Researcher: An isoleucine on a strand, with both its side chain and its backbone within a binder's reach, marks this site on a molecular chaperone from the Acinetobacter calcoaceticus/baumannii complex.

The target sequence is MALSGLLRPSLLVKWNEKQKNQVRVDVHLSSSYNFYDINSLVFDIDGKQFSYKPAQATEKTNVSRLVPKHSTTYFIIPSQFLQEFKNAQNINVLVKTDKGIIERNMYSPQKQSSVYKNFVELYQSLK

The starting nanobody is QVQLQESGGGLVQAGGSLRLSCAASGNISIIRNMGWYRQAPGKEREFVAAIVRSGLKFYADSVKGRFTISRDNAKNTVYLQMNSLKPEDTAVYYCASNSGRYWGQGTQVTVSS

This is the structural model for those sequences.
Amino acid sequence: MALSGLLRPSLLVKWNEKQKNQVRVDVHLSSSYNFYDINSLVFDIDGKQFSYKPAQATEKTNVSRLVPKHSTTYFIIPSQFLQEFKNAQNINVLVKTDKGIIERNMYSPQKQSSVYKNFVELYQSLK
Amino acid sequence: QVQLQESGGGLVQAGGSLRLSCAASGNISIIRNMGWYRQAPGKEREFVAAIVRSGLKFYADSVKGRFTISRDNAKNTVYLQMNSLKPEDTAVYYCASNSGRYWGQGTQVTVSS
Repeated sequence: MALSGLLRPSLLVKWNEKQKNQVRVDVHLSSSYNFYDINSLVFDIDGKQFSYKPAQATEKTNVSRLVPKHSTTYFIIPSQFLQEFKNAQNINVLVKTDKGIIERNMYSPQKQSSVYKNFVELYQSLK
Repeated sequence: QVQLQESGGGLVQAGGSLRLSCAASGNISIIRNMGWYRQAPGKEREFVAAIVRSGLKFYADSVKGRFTISRDNAKNTVYLQMNSLKPEDTAVYYCASNSGRYWGQGTQVTVSS
């Protein structure tokens, strides 16, 4: 039931080359059993919440033979938000869906995800 | 290993209130979040509310404004205050942790018209 909703969200960071004030974040949920409506993307940075609404309705497709149900959307986020990652001790990303929350640790002193490293590299490239 | 024990279900009239409790025991250190799901007969189990370690709270749209999730860290217990109950809130309510990794046994809530 809820196990398929625990899939790791795929976070893609896409920078708008002509507008350095915005970052695009793609969210992709894959499941054998469910499509999801992705309602918000939340960053929990040391207990401080930053919440964003999707730029469009969730796109639902049957793609893979093994994990066929894909639910995707994207978010447009102010680039200045990336400053919040710089000195953080703990960052969790949460995706709120019609079927519950999906929570992932993005950064801690013991673990730095590839998504976190992408955000940091993007932020540093803009200075 | 986490054990979850629900309590507080029962029969209540429409418009009434009820408070559910979920006590966690076992390996408390691995709990990242706790929350509530519900399942009416013949329907899929659906999300109701969740609270994460930092204290952030999340609600299904159908219950927002009527239900309040809260936590007592000293007791390792999460509560669901359900106000303005409607017959469509009738369901078995399940406590869950880590977004459905661990589940309680469920407690019946019945809202009569």

How do they meet?

Modeller: All structures and binding outcomes here are computed predictions, not measurements. Numbering runs sequentially along each chain, without an antibody scheme. That isoleucine is the target's I101. The binder's A50 and F58 rest against it, and S99 hydrogen-bonds to its backbone. Nearby, the binder's N33 and S54 hydrogen-bond to the target's acidic E103 and D44, respectively.

Researcher: What does S54T+S99G do in the binder?

Modeller: It underperforms badly in silico, with no reliable binding mode. Threonine keeps the hydroxyl that CDR2's S54 offers to the target's D44, whereas glycine removes the side chain at 99 and may loosen CDR3 beside I101. The paired replacements cannot be judged separately.

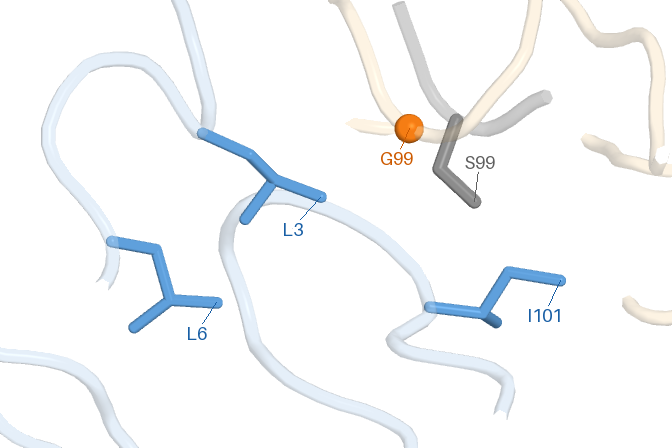
S99G near the target's L3, L6 and I101, with the old side chain gray, the new one orange and target residues blue. In every panel, a dashed line is a polar contact in that particular model; the text follows the consensus of the predictions, so the two can differ.

Researcher: How about S54D+G100P?

Modeller: That ranks far lower than the parent sequence, and its placement is uncertain. Aspartate puts a negative charge where serine bonded to the target's D44, so repulsion is plausible. The binder's G100 only brushes the target's A2, but proline could restrict the bend of CDR3.

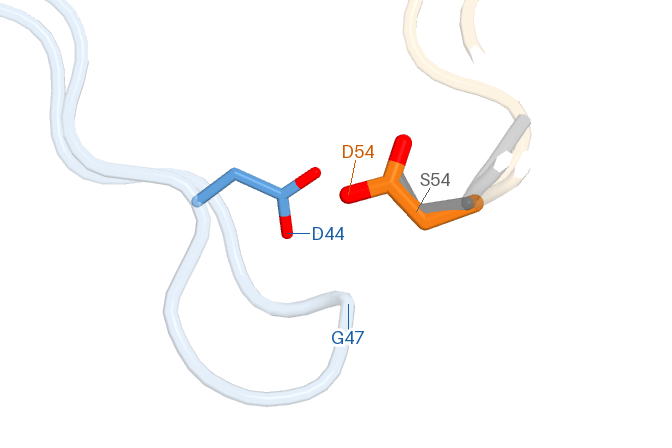
S54D beside the target's D44 and G47.

Researcher: And L56K+F58Y?

Modeller: The pair is predicted to impair binding severely. The binder's L56 lies against the target's D44 and Q49, while F58 covers V42, L94 and I101. No dependable complex emerges, but adding a charge and a hydroxyl around that greasy patch may make it harder to bury.

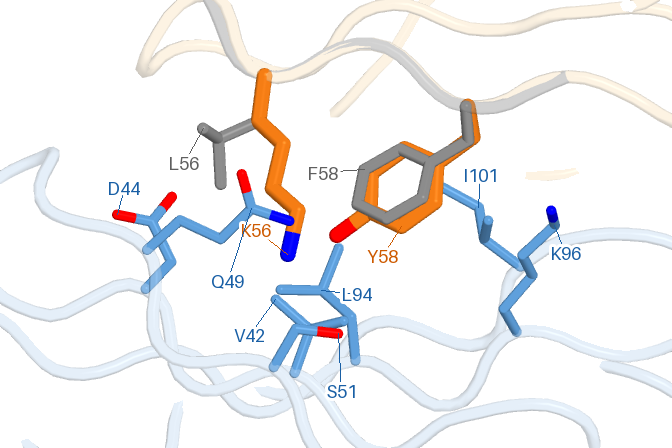
L56K+F58Y among the target's V42, D44, Q49, L94 and I101.

Researcher: What happens with N33R+V52N?

Modeller: It comes out far behind, without a convincing pose. Arginine could in principle pair with the target's E103, but it is much longer than the CDR1 asparagine bonded there. Asparagine at 52 also brings a polar amide to where valine grazed the target's L94 and I101.

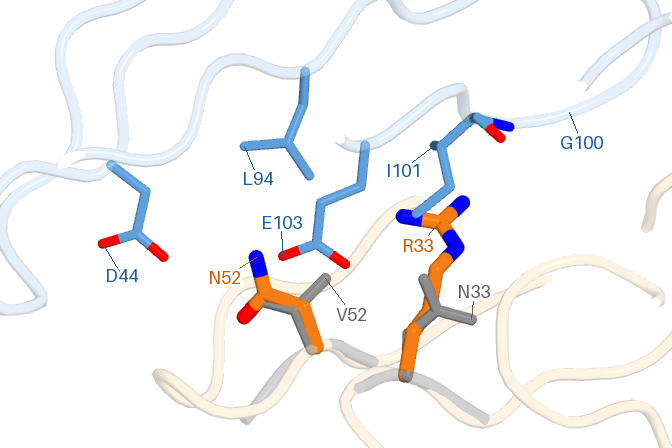
N33R+V52N near the target's L94, I101 and E103.

Researcher: How does S54K+G100P fare?

Modeller: It is predicted to be strongly deleterious, leaving the docking unresolved. Lysine complements the charge of the target's D44 but may overshoot serine's short hydrogen bond. Since both this variant and the aspartate one carry G100P, the proline could account for both results.

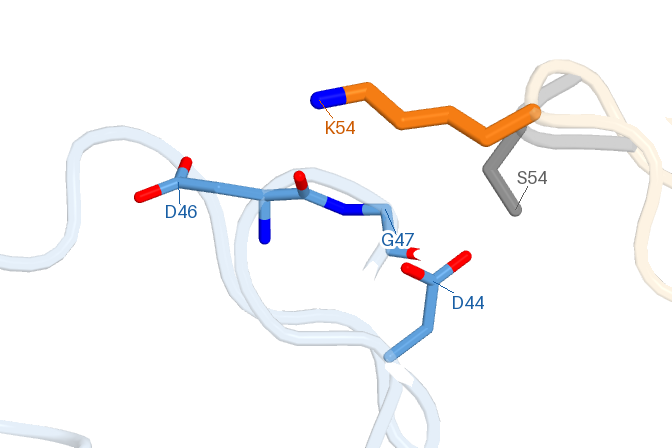
S54K beside the target's D44, D46 and G47.

Researcher: What about L56P+S99D?

Modeller: This variant ranks far lower and finds no trustworthy pose. Proline could distort CDR2 where leucine meets the target's D44 and Q49. Aspartate is a poor substitute for serine's hydroxyl if the bond to the I101 backbone needs a donor.

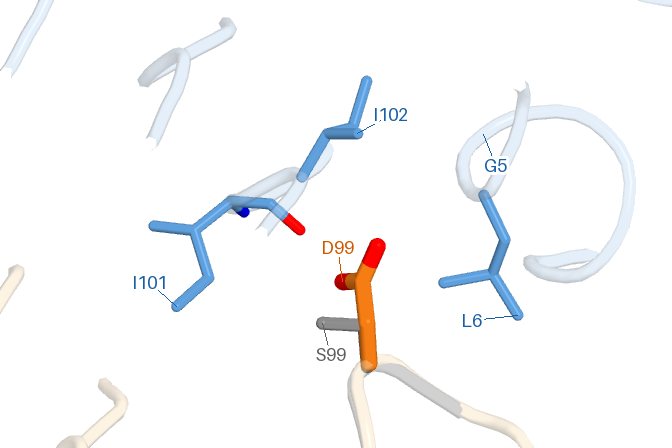
S99D near the target's L6, I101 and I102.

Researcher: Does L56A+S99R change the picture?

Modeller: It also underperforms heavily in silico. Alanine gives up most of the side chain lying on the target's D44 and Q49, and arginine needs much more room than serine beside I101. Both explanations are inferences, as the variant has no reliable placement.

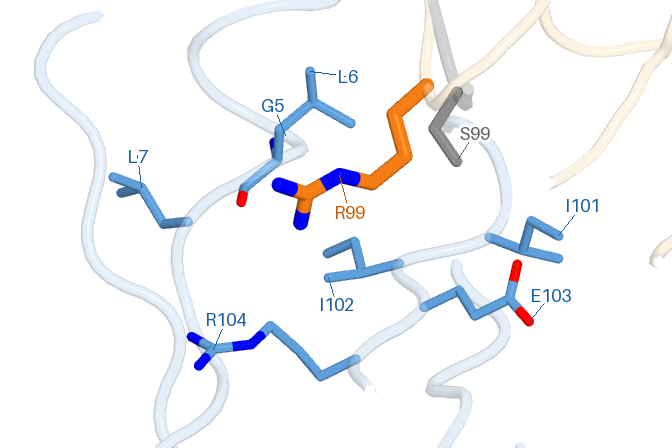
S99R near the target's L7, I101, E103 and R104.

Researcher: Where does N33D+S99I land?

Modeller: Far behind in the prediction, with no settled complex. Aspartate turns the binder's neutral partner for the target's E103 into a like charge, and isoleucine has no hydroxyl to offer the I101 backbone. Either could undermine the polar attachment to that strand.

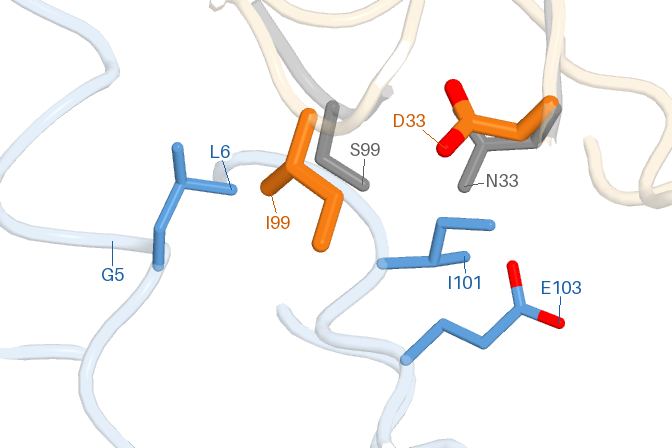
N33D+S99I near the target's L6, I101 and E103.

Researcher: And V52R+S99V?

Modeller: Those replacements are predicted to impair binding greatly, and the pose becomes uncertain. The binder's V52 sits lightly among the target's D44, L94, I101 and E103, where arginine might crowd despite the nearby acids. Valine at 99 is compact but cannot hydrogen-bond through its side chain.

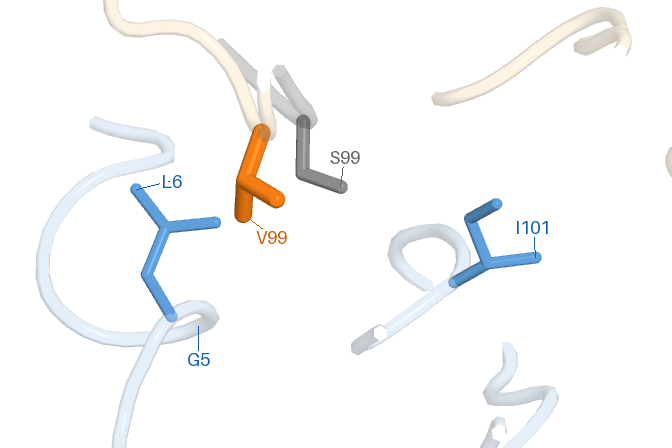
S99V near the target's G5, L6 and I101.

Researcher: What comes of R32F+S99L?

Modeller: It ranks much lower. The binder's R32 only skims the target's E103, though phenylalanine would remove any longer-range attraction. Leucine replaces the serine bonded to I101. With no credible pose, there is no evidence that the added hydrophobic surface finds a partner.

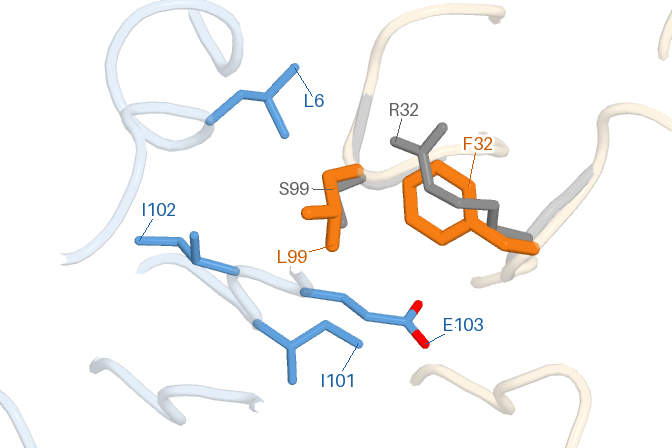
R32F+S99L near the target's L6, I101 and E103.

Researcher: How does N33D+L56P compare?

Modeller: It is predicted to be highly deleterious, again without a dependable pose. The binder keeps S99 here, so that serine alone is not enough. Repulsion from the target's E103, a distorted CDR2 beside D44 and Q49, or both could be responsible.

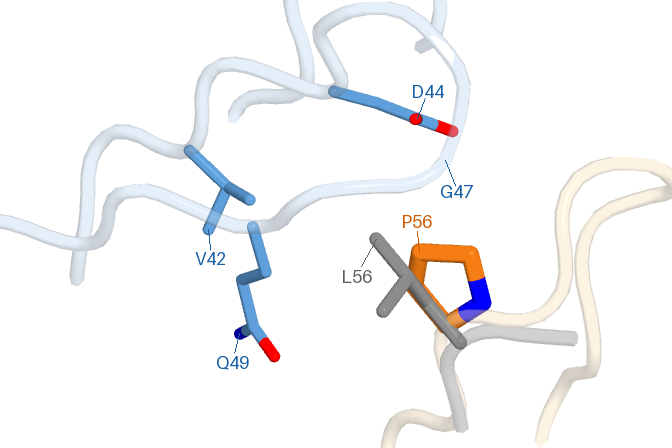
L56P beside the target's V42, D44 and Q49.

Researcher: What about V52T+L56F?

Modeller: It outperforms the parent sequence in silico and takes its place. Phenylalanine at 56 keeps the contact with the target's Q49 and trades D44 for V42, a more natural partner for a nonpolar ring. Threonine at 52 retains valine's branched shape and only grazes L94 and E103.

Elsewhere, the binder's N33 now rests on I101, its F58 reaches the target's K96, and its K64 no longer sits close to that like charge. The gain may reflect better seating overall, and neither replacement can claim it alone.

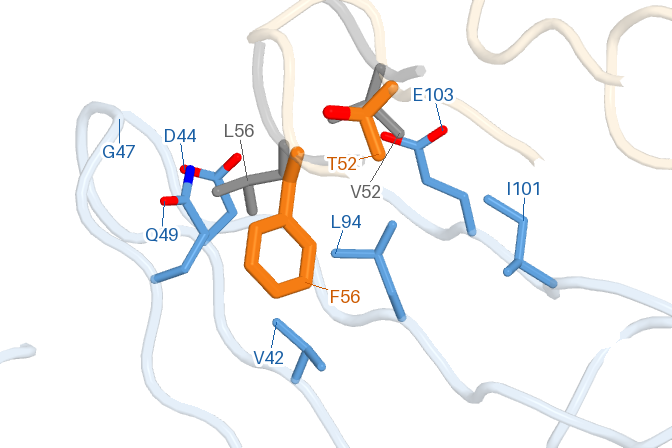
V52T+L56F among the target's V42, D44, Q49, L94 and E103.

Researcher: On that new parent sequence, what does F56M+S99I do?

Modeller: It comes out far behind, with no secure placement. Flexible methionine replaces the ring lying on the target's V42 and Q49, and isoleucine again removes the hydroxyl beside the I101 backbone. Their shares of the loss are unclear.

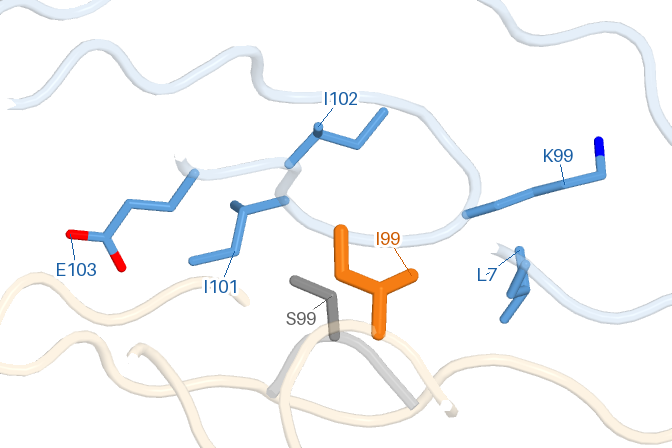
S99I near the target's L7, I101 and E103.

Researcher: And N33A+T52L?

Modeller: The variant underperforms by a wide margin in silico and has no reliable pose. Alanine removes the amide bonded to the target's E103 and shortens the side chain touching I101. Leucine may be too large for threonine's place near L94.

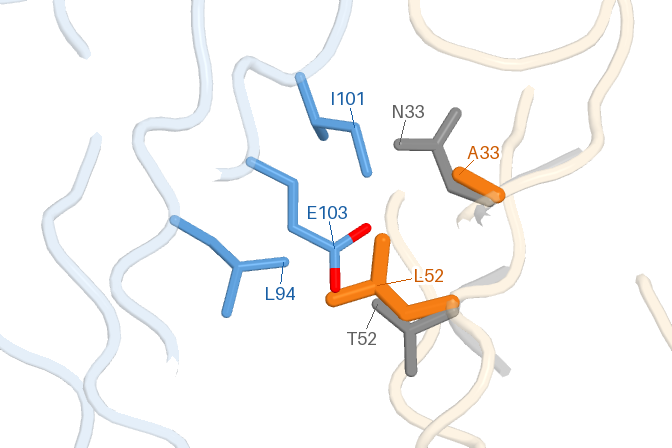
N33A+T52L near the target's L94, I101 and E103.

Researcher: How does Y59Q+S99E do?

Modeller: It ranks lower, though less drastically. The binder's Y59 makes a backbone hydrogen bond with the target's K96, which glutamine barely reaches. Glutamate at 99 loses the I101 bond but lies against the target's L7, I102 and E103, bonds to the E103 backbone and forms a salt bridge with R104. Those gains may be outweighed by the lost bonds and by the nearby negative charge of E103.

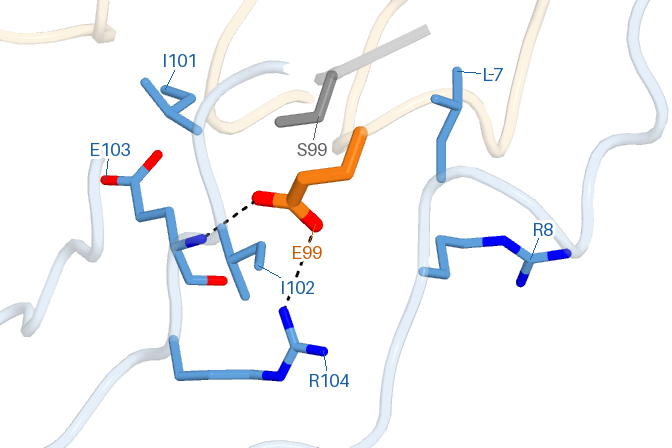
S99E among the target's L7, I102, E103 and R104.

Researcher: What about Y59W+S99K?

Modeller: That is predicted to impair binding sharply, with the docking left uncertain. Tryptophan could keep a backbone bond to the target's K96, although its bulk might shift the chain. Lysine may fit poorly where serine bonded to I101, but the contacts do not settle the cause.

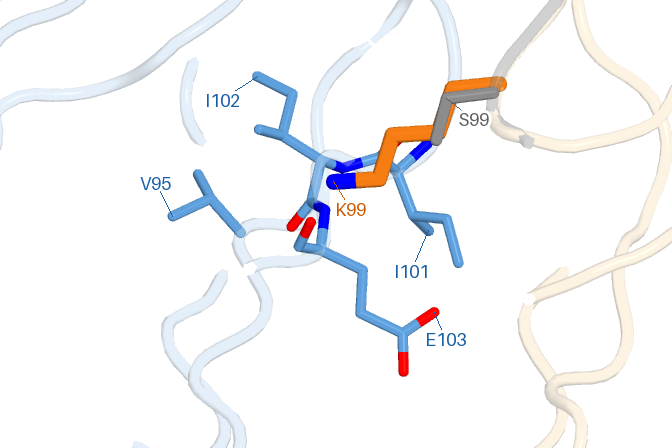
S99K near the target's I101, I102 and E103.

Researcher: And S54G+S99A?

Modeller: It falls far behind in the prediction, lacking a convincing complex. The replacements strip away the hydroxyls facing the target's D44 and I101. Neither adds bulk, so lost hydrogen bonds or a looser CDR2 are likelier explanations than crowding.

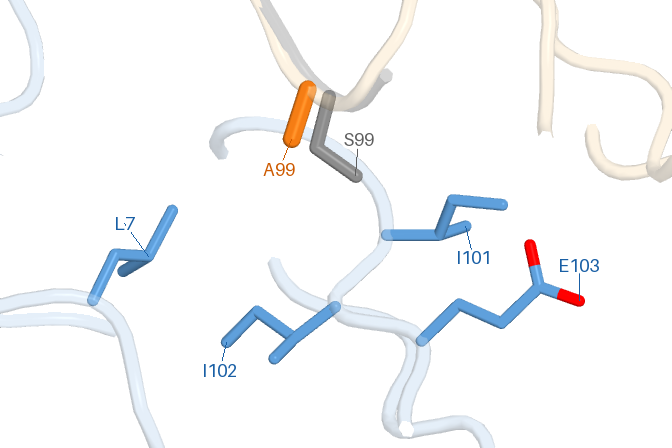
S99A near the target's L7, I101 and E103.

Researcher: What does S54T+F56I give?

Modeller: It is predicted to improve binding and becomes the parent sequence. Threonine keeps the hydrogen bond to the target's D44 and adds packing against D44 and G47. Isoleucine at 56 gives up V42 but lies on D44 and Q49. The branched side chains may fit together snugly around that aspartate. S54T is evidently tolerated here, which casts suspicion on S99G in the earlier pairing, although the background differs.

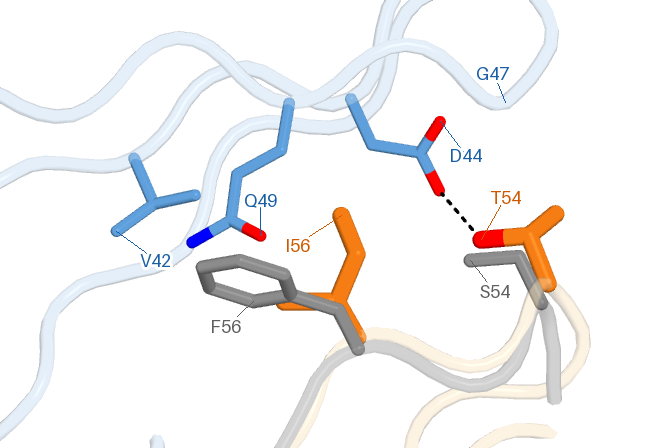
S54T+F56I beside the target's V42, D44, G47 and Q49.

Researcher: Which design is best overall?

Modeller: The one carrying V52T+S54T+L56I, which ranks far higher than the start and has a confidently predicted interface.

Its sequence is QVQLQESGGGLVQAGGSLRLSCAASGNISIIRNMGWYRQAPGKEREFVAAITRTGIKFYADSVKGRFTISRDNAKNTVYLQMNSLKPEDTAVYYCASNSGRYWGQGTQVTVSS

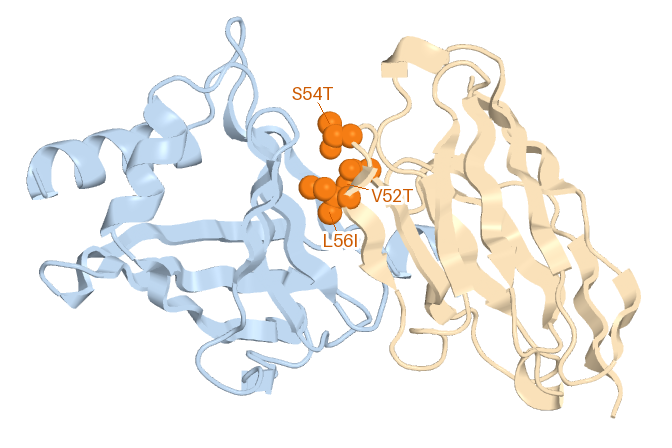
The final complex, with the target pale blue, the binder pale orange and side chains that differ from the start as orange spheres.

Researcher: So what does this target want from a binder?

Modeller: The predictions favor nonpolar cover for its strands, edged with neutral hydrogen-bonding groups. The binder's F58 spans the target's V42, L94, K96 and I101, with A50 also against I101. Framework residues extend the surface: F47 meets the target's K99 and G100, Y37 meets L7, and R45 meets L3.

Around that core, they favor asparagine at binder position 33 for E103, a small hydroxyl side chain at 54 for D44, serine at 99 for the I101 backbone, and Y59's backbone bond to K96. Position 52 suits a compact, branched residue, and 56 a sizeable hydrophobic one such as isoleucine or phenylalanine.

They disfavor prolines in CDR2 or CDR3, bulk at 52, and new charges at the interface, even apparently complementary ones. Every variant replacing S99 ranks lower. Because all replacements come in pairs, these preferences are inferred from patterns rather than isolated effects.